# Substitutions in a minibinder against an asterid RNA polymerase subunit

The target was a DNA-directed RNA polymerase subunit from asterids, possibly a single domain of it.

Target sequence: MLLEVECLHEVVIPTKDIDTNGMVPARLVVTNLLKKLTAYKALDGDGYILGVTKLKTICKGKRHESTKCFSFLVAFICRTLLPMKGEVMFGIVHRVLRTGVFLKSGPMELVYLSAQKMPNYHLVDEGNPLFLSNDLSRIEEGVVIRFVVLATRWRQMNCDISVLASIEGDSLGPVATAGLDGFEL

Starting binder sequence: MEPVAFILSEDDLTIIKPFLEQLRRALEFYRSNNGDNKAVVSELEQILRRFQMFAERYLLAEKEQQ

Structure prediction before any mutation:
């Protein structure tokens, strides 16, 4: 789900970069804020950061004498992608295992679709594993999948979100290739 | 349409590039992979536009004062 989130983050700026009038340029605060946000893939509870759309407030700075820097609390608005239970999303297969597949969906690289959640598909393992349905649809590397989010989990060590996916249900699974119906006229 | 790239320094572009690349990649994915993503594509286009305007406002304005 695409969200709009109000955030409050600490931004650290070396004292040497603050002008002689004691003023901090907004440019310097914004550049350090964006650098800090680039270090995270996602925020716990808010999702993957796509971009900052508004700067609300730069609060009064605190001096840290031991490190010769100032820290500022910065209030801002950003847009995020937060996968939610029950949401229908799209992903591309990038890894096939005997137990299921991993999908990529925008910033999310840990979307897992278990074989147990692929009704009417069976494993075909002839050196390069893939899943084949009774109607000969294929789930293999490069295939786009329409899936539902069963569960999400924040991964503290990686600062990302893992997703369990399913294609059980109407209109879920591989996206049909456009133009196939035109070839059989 | 990438107007922000003409205005910002190399250092500023390096800072915003990860966000732009992520958004551009997502837009390419949703534009090319199915026809019922118009709402998602429109929202992502708006996010990209708003972020570019944000970058121009705060990064370019500082340079123009010098």
């Amino acid at each position: 789900m695409l969200l709009e989130v109000e955030c409050l983050h600490e931004v650290v700026i070396p004292t040497k970069d603050i002008d002689t009038n004691g003023m901090v340029p907004a440019r310097l605060v914004v550049t350090n804020l964006l650098k800090k946000l680039t270090a995270y893939k996602a925020l716990d509870g808010d999702g993957y950061i796509l971009g900052v759309t508004k700067l609300k407030t730069i609060c009064k700075g605190k001096r840290h004498e031991s490190t010769k820097c100032f820290s500022f609390l910065v209030a801002f608005i950003c847009r995020t992608l937060l996968p939610m239970k029950g949401e229908v999303m799209f992903g591309i297969v990038h890894r096939v295992l005997r137990t299921g597949v991993f999908l990529k969906s925008g910033p999310m690289e840990l979307v897992y679709l278990s074989a147990q959640k692929m009704p009417n598909y069976h494993l075909v393992d002839e050196g390069n594993p893939l899943f084949l349905s009774n109607d000969l649809s294929r789930i293999e590397e490069g295939v786009v999948i329409r899936f539902v989010v069963l569960a999400t989990r924040w991964r503290q060590m990686n600062c990302d979100i893992s997703v369990l996916a399913s294609i059980e249900g109407d209109s879920l699974g591989p996206v049909a290739t456009a133009g196939l119906d035109g070839f059989e006229l | 349409m990438e107007p922000v790239a003409f205005i910002l320094s190399e250092d500023d572009l390096t800072i915003i590039k990860p966000f732009l690349e992520q958004l551009r990649r997502a837009l390419e994915f949703y534009r090319s992979n199915n026809g019922d993503n118009k709402a998602v594509v429109s929202e992502l286009e708006q996010i990209l536009r708003r972020f570019q305007m944000f970058a121009e406002r705060y990064l370019l304005a500082e340079k123009e004062q010098q």

All structures and binding effects here were computed rather than measured, and may be mistaken.

## Design 1

With A26->T + R50->Q, predicted binding improved over the starting binder. In the binder's second helix, A26 had made no lasting contact, whereas the larger threonine reached target loop residue G106. In the third helix, glutamine kept arginine's contact with target T53 while removing a positive charge near target R79. Either change could have helped, and both were carried forward in the running best.

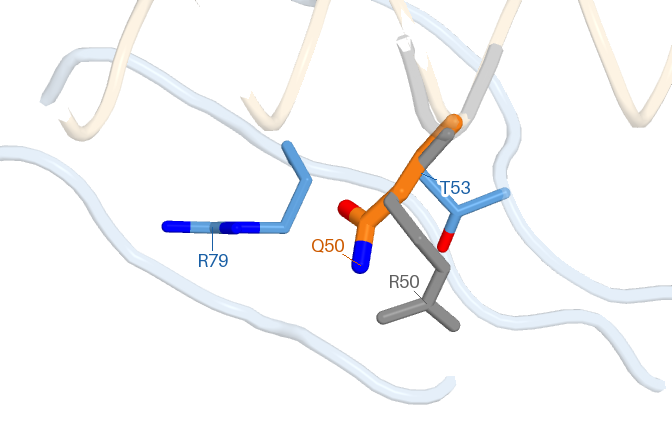
R50->Q beside target T53 and R79, with the old side chain gray, the new one orange and target residues blue. In every panel, a dashed line is a polar contact in that particular model; some don't hold up in repeat predictions, and the text doesn't count them.

## Design 2

The I15->L + F19->M + Q65->E design was predicted to bind more tightly than the running best. Leucine retained isoleucine's contacts with target helix residues T31, L34 and K35, and binder loop position 65 stayed clear of the target. F19, in the second helix, had lain against target L34, L37 and T38; flexible methionine kept T38 and reached strand residues I49, L50 and G51. Binder Q22 also gained a hydrogen bond to the backbone of target K41. Spanning helix and strand plausibly helped, though methionine was not tested alone. This design became the running best.

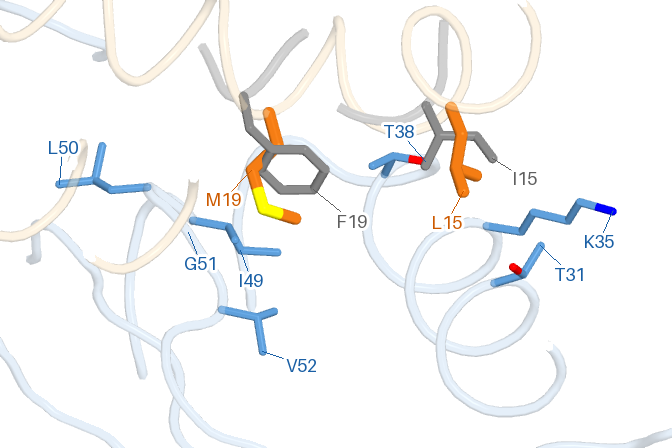
F19->M and I15->L with target T31, K35, T38 and I49 to V52.

## Design 3

The set I16->M + M19->Y was predicted to fall far below the running best. Binder position 16 only grazed target L34, before and after. Y19 hydrogen-bonded to the backbone of target L37 but gave up L50 and G51, suggesting that a rigid ring followed the strand less well than methionine. Neither substitution was kept.

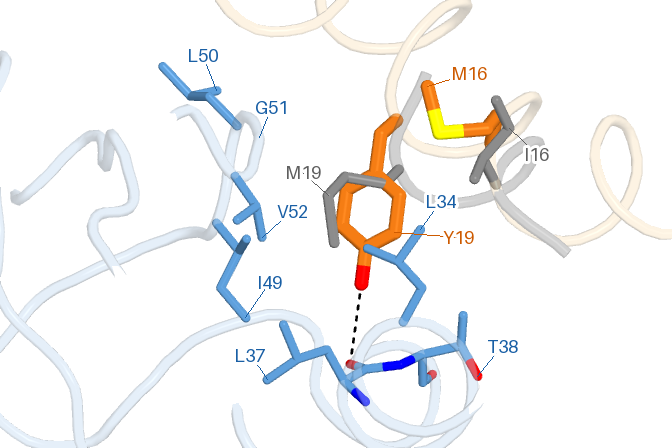
M19->Y and I16->M with target L34, L37, T38 and I49 to V52.

## Design 4

When Q22->R + D36->Q + L59->K were made, predicted recognition deteriorated. Q22, in the binder's second helix, had hydrogen-bonded to the backbone of target K41 and I49 and rested against Y48 and P107; arginine retained only I49 and P107. Binder K59 lost leucine's hydrophobic contact with target L34. These losses apparently outweighed a new contact between binder loop residue Q36 and target F90, and the running best stood.

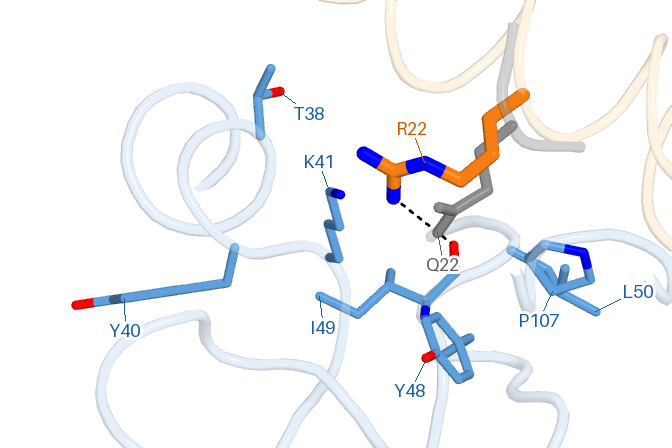
Q22->R near target K41, Y48, I49 and P107.

## Design 5

Swapping in E43->N + F51->L gave a weaker binder in the model. Both positions lay in the third helix. Neutral asparagine forfeited glutamate's salt bridge to target R79 and most of its contact with L2. The binder's F51 ring had covered target G51 and V52, while leucine reached only the glycine. Either loss could account for the decline, and the pair was discarded.

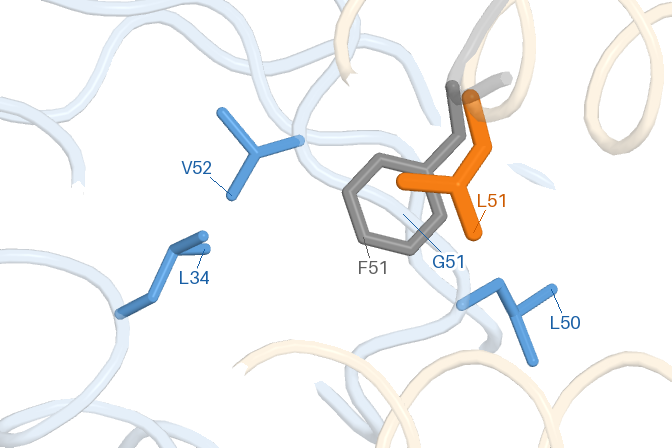
F51->L with target L34, L50, G51 and V52.

## Design 6

The T26->V + L44->A variant showed much poorer predicted binding. Binder T26 had by now settled against target L50 and P107; valine, similar in size but lacking the hydroxyl, kept only P107. In the third helix, alanine seemed too short to replace leucine against target L2. A new salt bridge between binder R25 and target E109 did not rescue the design.

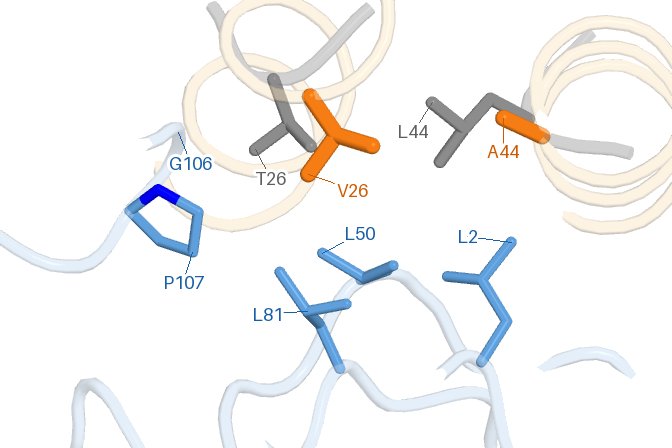
T26->V and L44->A with target L2, L50, G106 and P107.

## Design 7

With I47->V + F51->I, modelled binding weakened sharply. Valine preserved the third helix's contacts with target L50 and R79. Binder I51, like leucine before it, touched target G51 but missed V52, and binder M19 slipped off target T38 and I49. A branched aliphatic chain appeared a poor replacement for the flat ring, although the shortening at 47 may have contributed. Neither was retained.

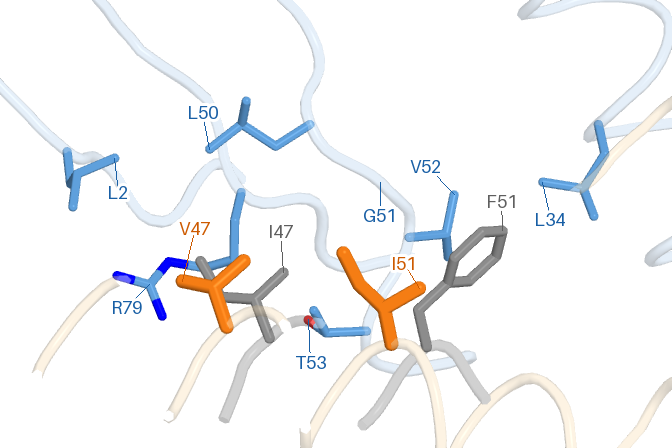
F51->I and I47->V with target L50, G51, V52 and R79.

## Design 8

I47->W + Y58->R was predicted to leave the binder holding the target far less tightly. Tryptophan added target L2 to isoleucine's contacts. Y58, late in the third helix, had lain across target A26, V30 and L55, a nonpolar patch where charged arginine found no stable partner. The binder shifted on the target, perhaps from losing that anchor or from the added bulk at 47. The running best stood.

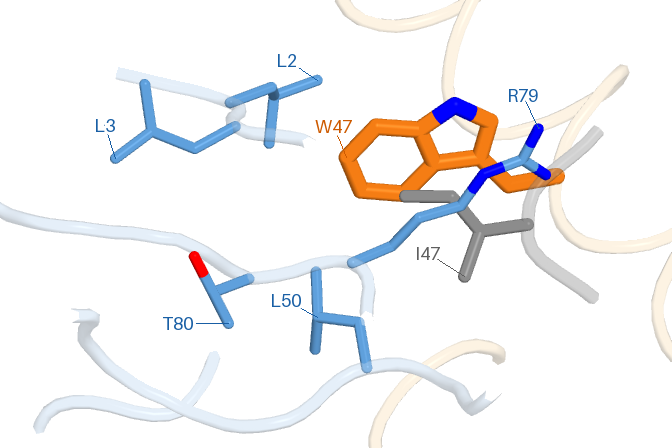
I47->W near target L2, L50 and R79.

## Design 9

Against the running best, M19->Q + Y58->N + E64->D underperformed by a wide predicted margin. Glutamine, though about as long as methionine, only brushed the target strand around L50. Binder N58 kept target V30 but lost A26 and L55, and binder loop position 64 made no contact either way. Small amides probably suited these largely nonpolar sites poorly, and the set was dropped.

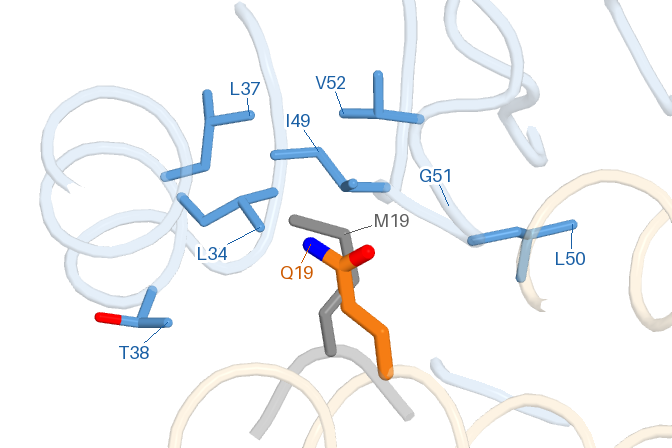
M19->Q with target L37, T38 and I49 to V52.

## Design 10

Once V40->I + F51->G + L59->W were introduced along the third helix, computed recognition deteriorated severely. Binder position 40 remained at the fringe of target L2, and tryptophan lost leucine's contact with target L34. Glycine removed the ring that had covered target G51 and V52, and may also have loosened the helix. The binder changed position, and none was kept.

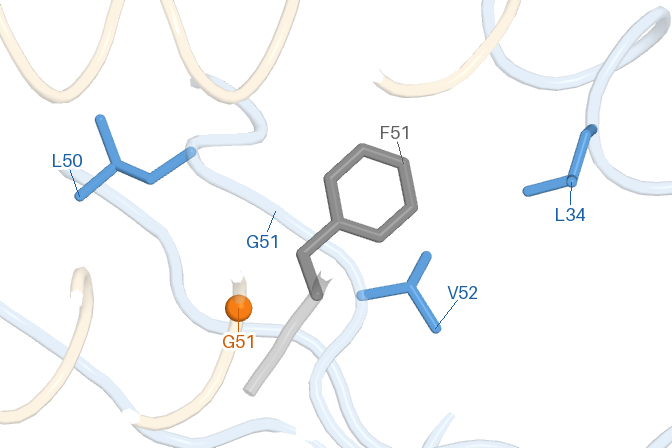
F51->G with target L34, L50, G51 and V52.

## Design 11

Given Q22->K + D36->P, the binder ended up weaker in prediction. Lysine held none of glutamine's contacts, including the backbone hydrogen bonds to target K41 and I49. An amide can both donate and accept hydrogen bonds, whereas lysine only donates, which may explain the difference. Proline cost the binder loop only a faint touch on target E184. Both were rejected.

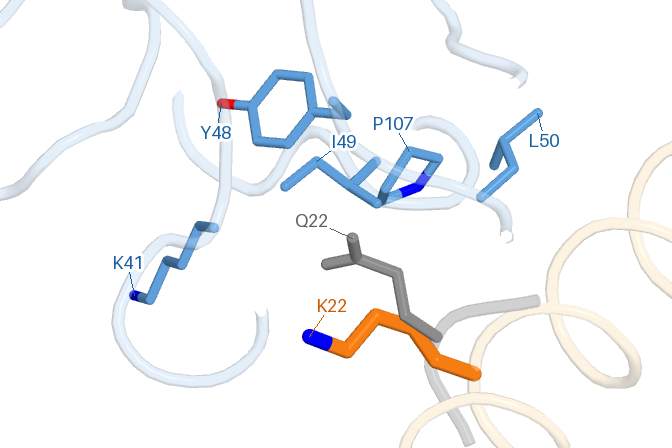
Q22->K near target K41, Y48, I49 and P107.

## Design 12

The L44->N + L60->M variant displayed far poorer computed binding and sat differently on the target. Binder loop position 60 had no regular partner before or after. N44, like the earlier alanine, scarcely reached target L2, suggesting that this site called for a sizeable hydrophobic side chain. The running best was unchanged.

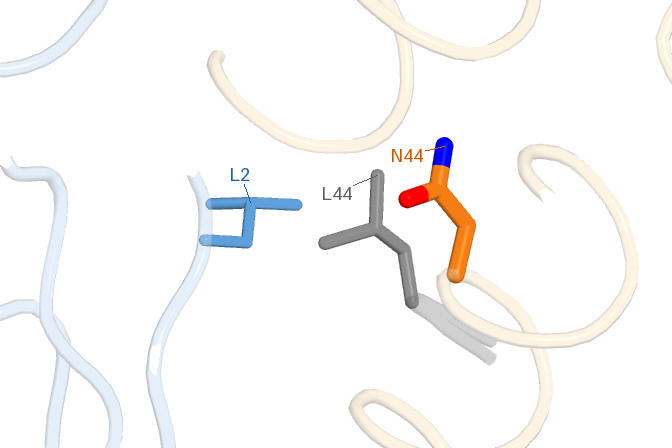
L44->N beside target L2, with the old binder laid onto the new pose.

## Design 13

With D36->E + E43->K + L59->Y, predicted binding fell steeply. Binder E36 gained target F90 and a salt bridge to R146, while binder Y59 traded target L34 for R27, V30 and hydrogen bonds to T31. However, binder K43 replaced the salt bridge to target R79 with a like charge. Repulsion there, or binder M19 withdrawing from target I49 and L50, may have outweighed the gains. The set was discarded.

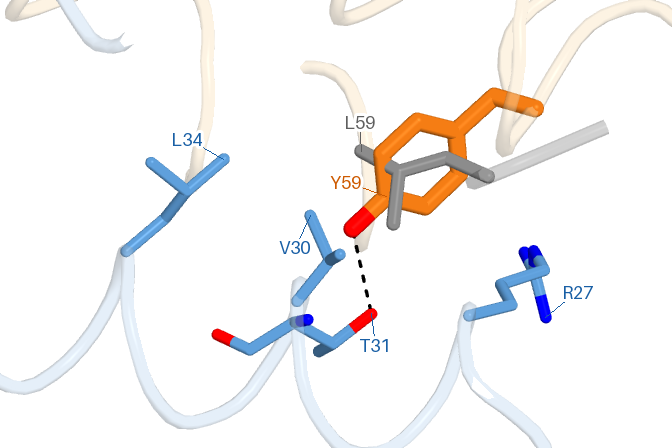
L59->Y with target R27, V30, T31 and L34.

## Design 14

M19->N + F51->V + L59->Y was expected to loosen the binder's hold. Short, polar N19 retained only target L50, and binder V51 missed target V52. Binder Y59 found no lasting partner this time, so its earlier hydrogen bonds seemed to depend on context. All three positions lost nonpolar contact, a plausible cause, and none was carried forward.

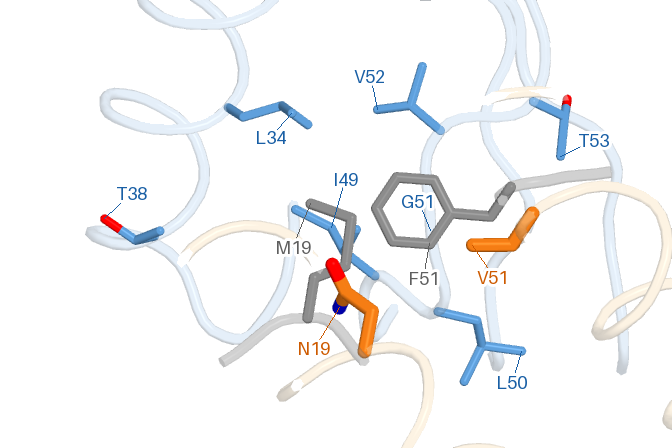
M19->N and F51->V with target T38 and I49 to T53.

## Design 15

The combination L15->Q + G35->Y + F54->T stood far behind the running best in predicted binding. Binder Q15 kept target K35 but lost T31 and L34. F54, in the third helix, had spread over target V30 and V52 through L55; threonine offered just a hydrogen bond to the T53 backbone. Binder loop residue Y35 gained target F90, A176 and T177, apparently too little compensation. The binder shifted, and the set was rejected.

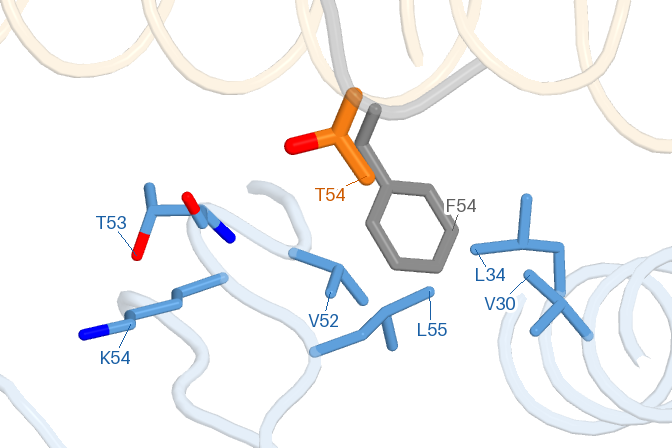
F54->T with target V30 and V52 to L55.

## Design 16

When E43->D + Y58->D were made, modelled recognition worsened greatly. Binder D43 kept the negative charge yet lost the salt bridge to target R79, presumably for want of reach. Binder D58 abandoned tyrosine's nonpolar patch and merely skimmed target R27. Neither was adopted.

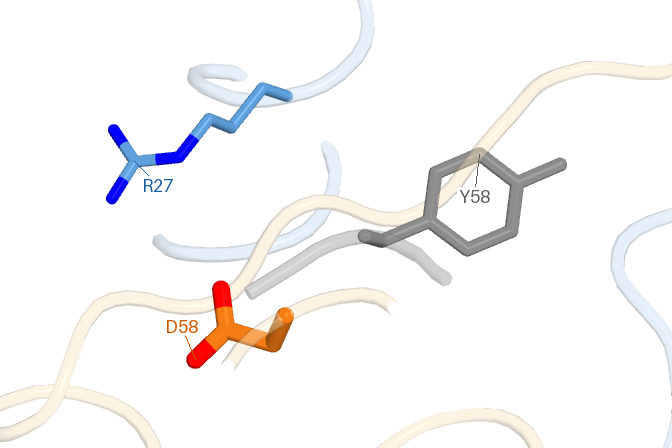
Y58->D beside target R27, with the old binder laid onto the new pose.

## Design 17

Swapping in Q22->I + F54->E produced a much weaker predicted binder. Isoleucine, whose side chain cannot hydrogen-bond, kept only target P107. Binder E54 touched target T53 and K54 and bonded to the L55 backbone, but left V30 and V52. As with threonine, a polar bond seemed a poor exchange for the ring's coverage, and both substitutions were dropped.

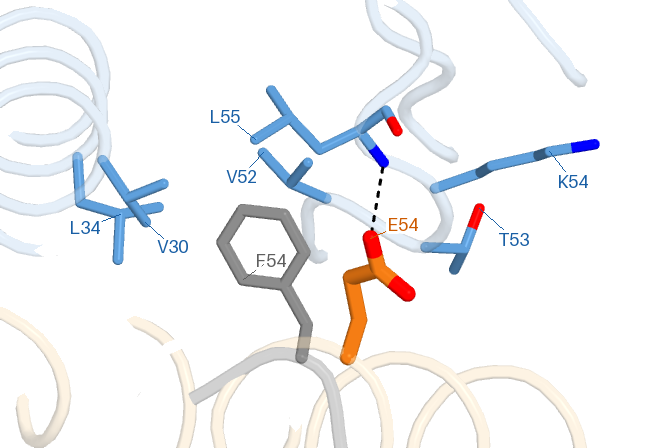
F54->E with target V30 and V52 to L55.

## The final binder

Design 2 was the best overall, carrying I15->L + F19->M + A26->T + R50->Q + Q65->E. It was predicted to bind far better than the starting binder, with a confidently modelled interface.

Final binder sequence: MEPVAFILSEDDLTLIKPMLEQLRRTLEFYRSNNGDNKAVVSELEQILRQFQMFAERYLLAEKEEQ

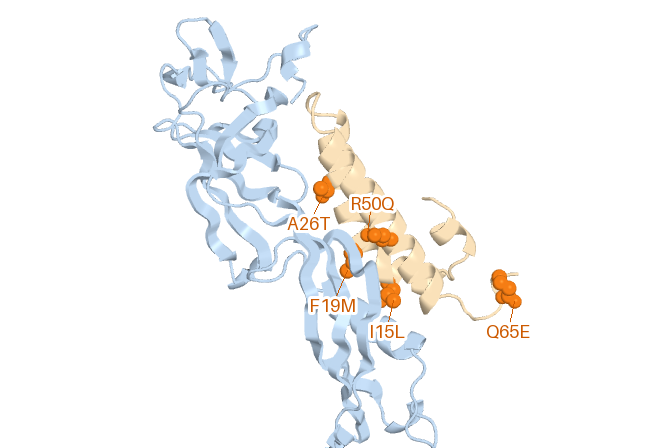
The final complex, with the target pale blue, the binder pale orange and side chains differing from the start as orange spheres.

## What the target wanted

The predictions favored two binder helices covering the target's strand from I49 to L55 and the helix beside it. Every design combined substitutions, so individual preferences remained inferences.

On the binder's second helix, they favored a branched hydrophobe at 15, flexible methionine at 19, glutamine at 22 for backbone hydrogen bonds, and threonine at 26. Binder F29, never varied, covered target F90 to I92. On the third helix, they favored glutamate at 43 to reach target R79, leucine at 44 against target L2, isoleucine at 47, glutamine at 50, the aromatic F51, F54 and Y58, and leucine at 59.

They disfavored removing those rings, placing polar side chains at 15, 19 or 44, replacing the amide at 22, and shortening, neutralizing or reversing the charged side chain at 43. New peripheral contacts never made up for losses at these positions.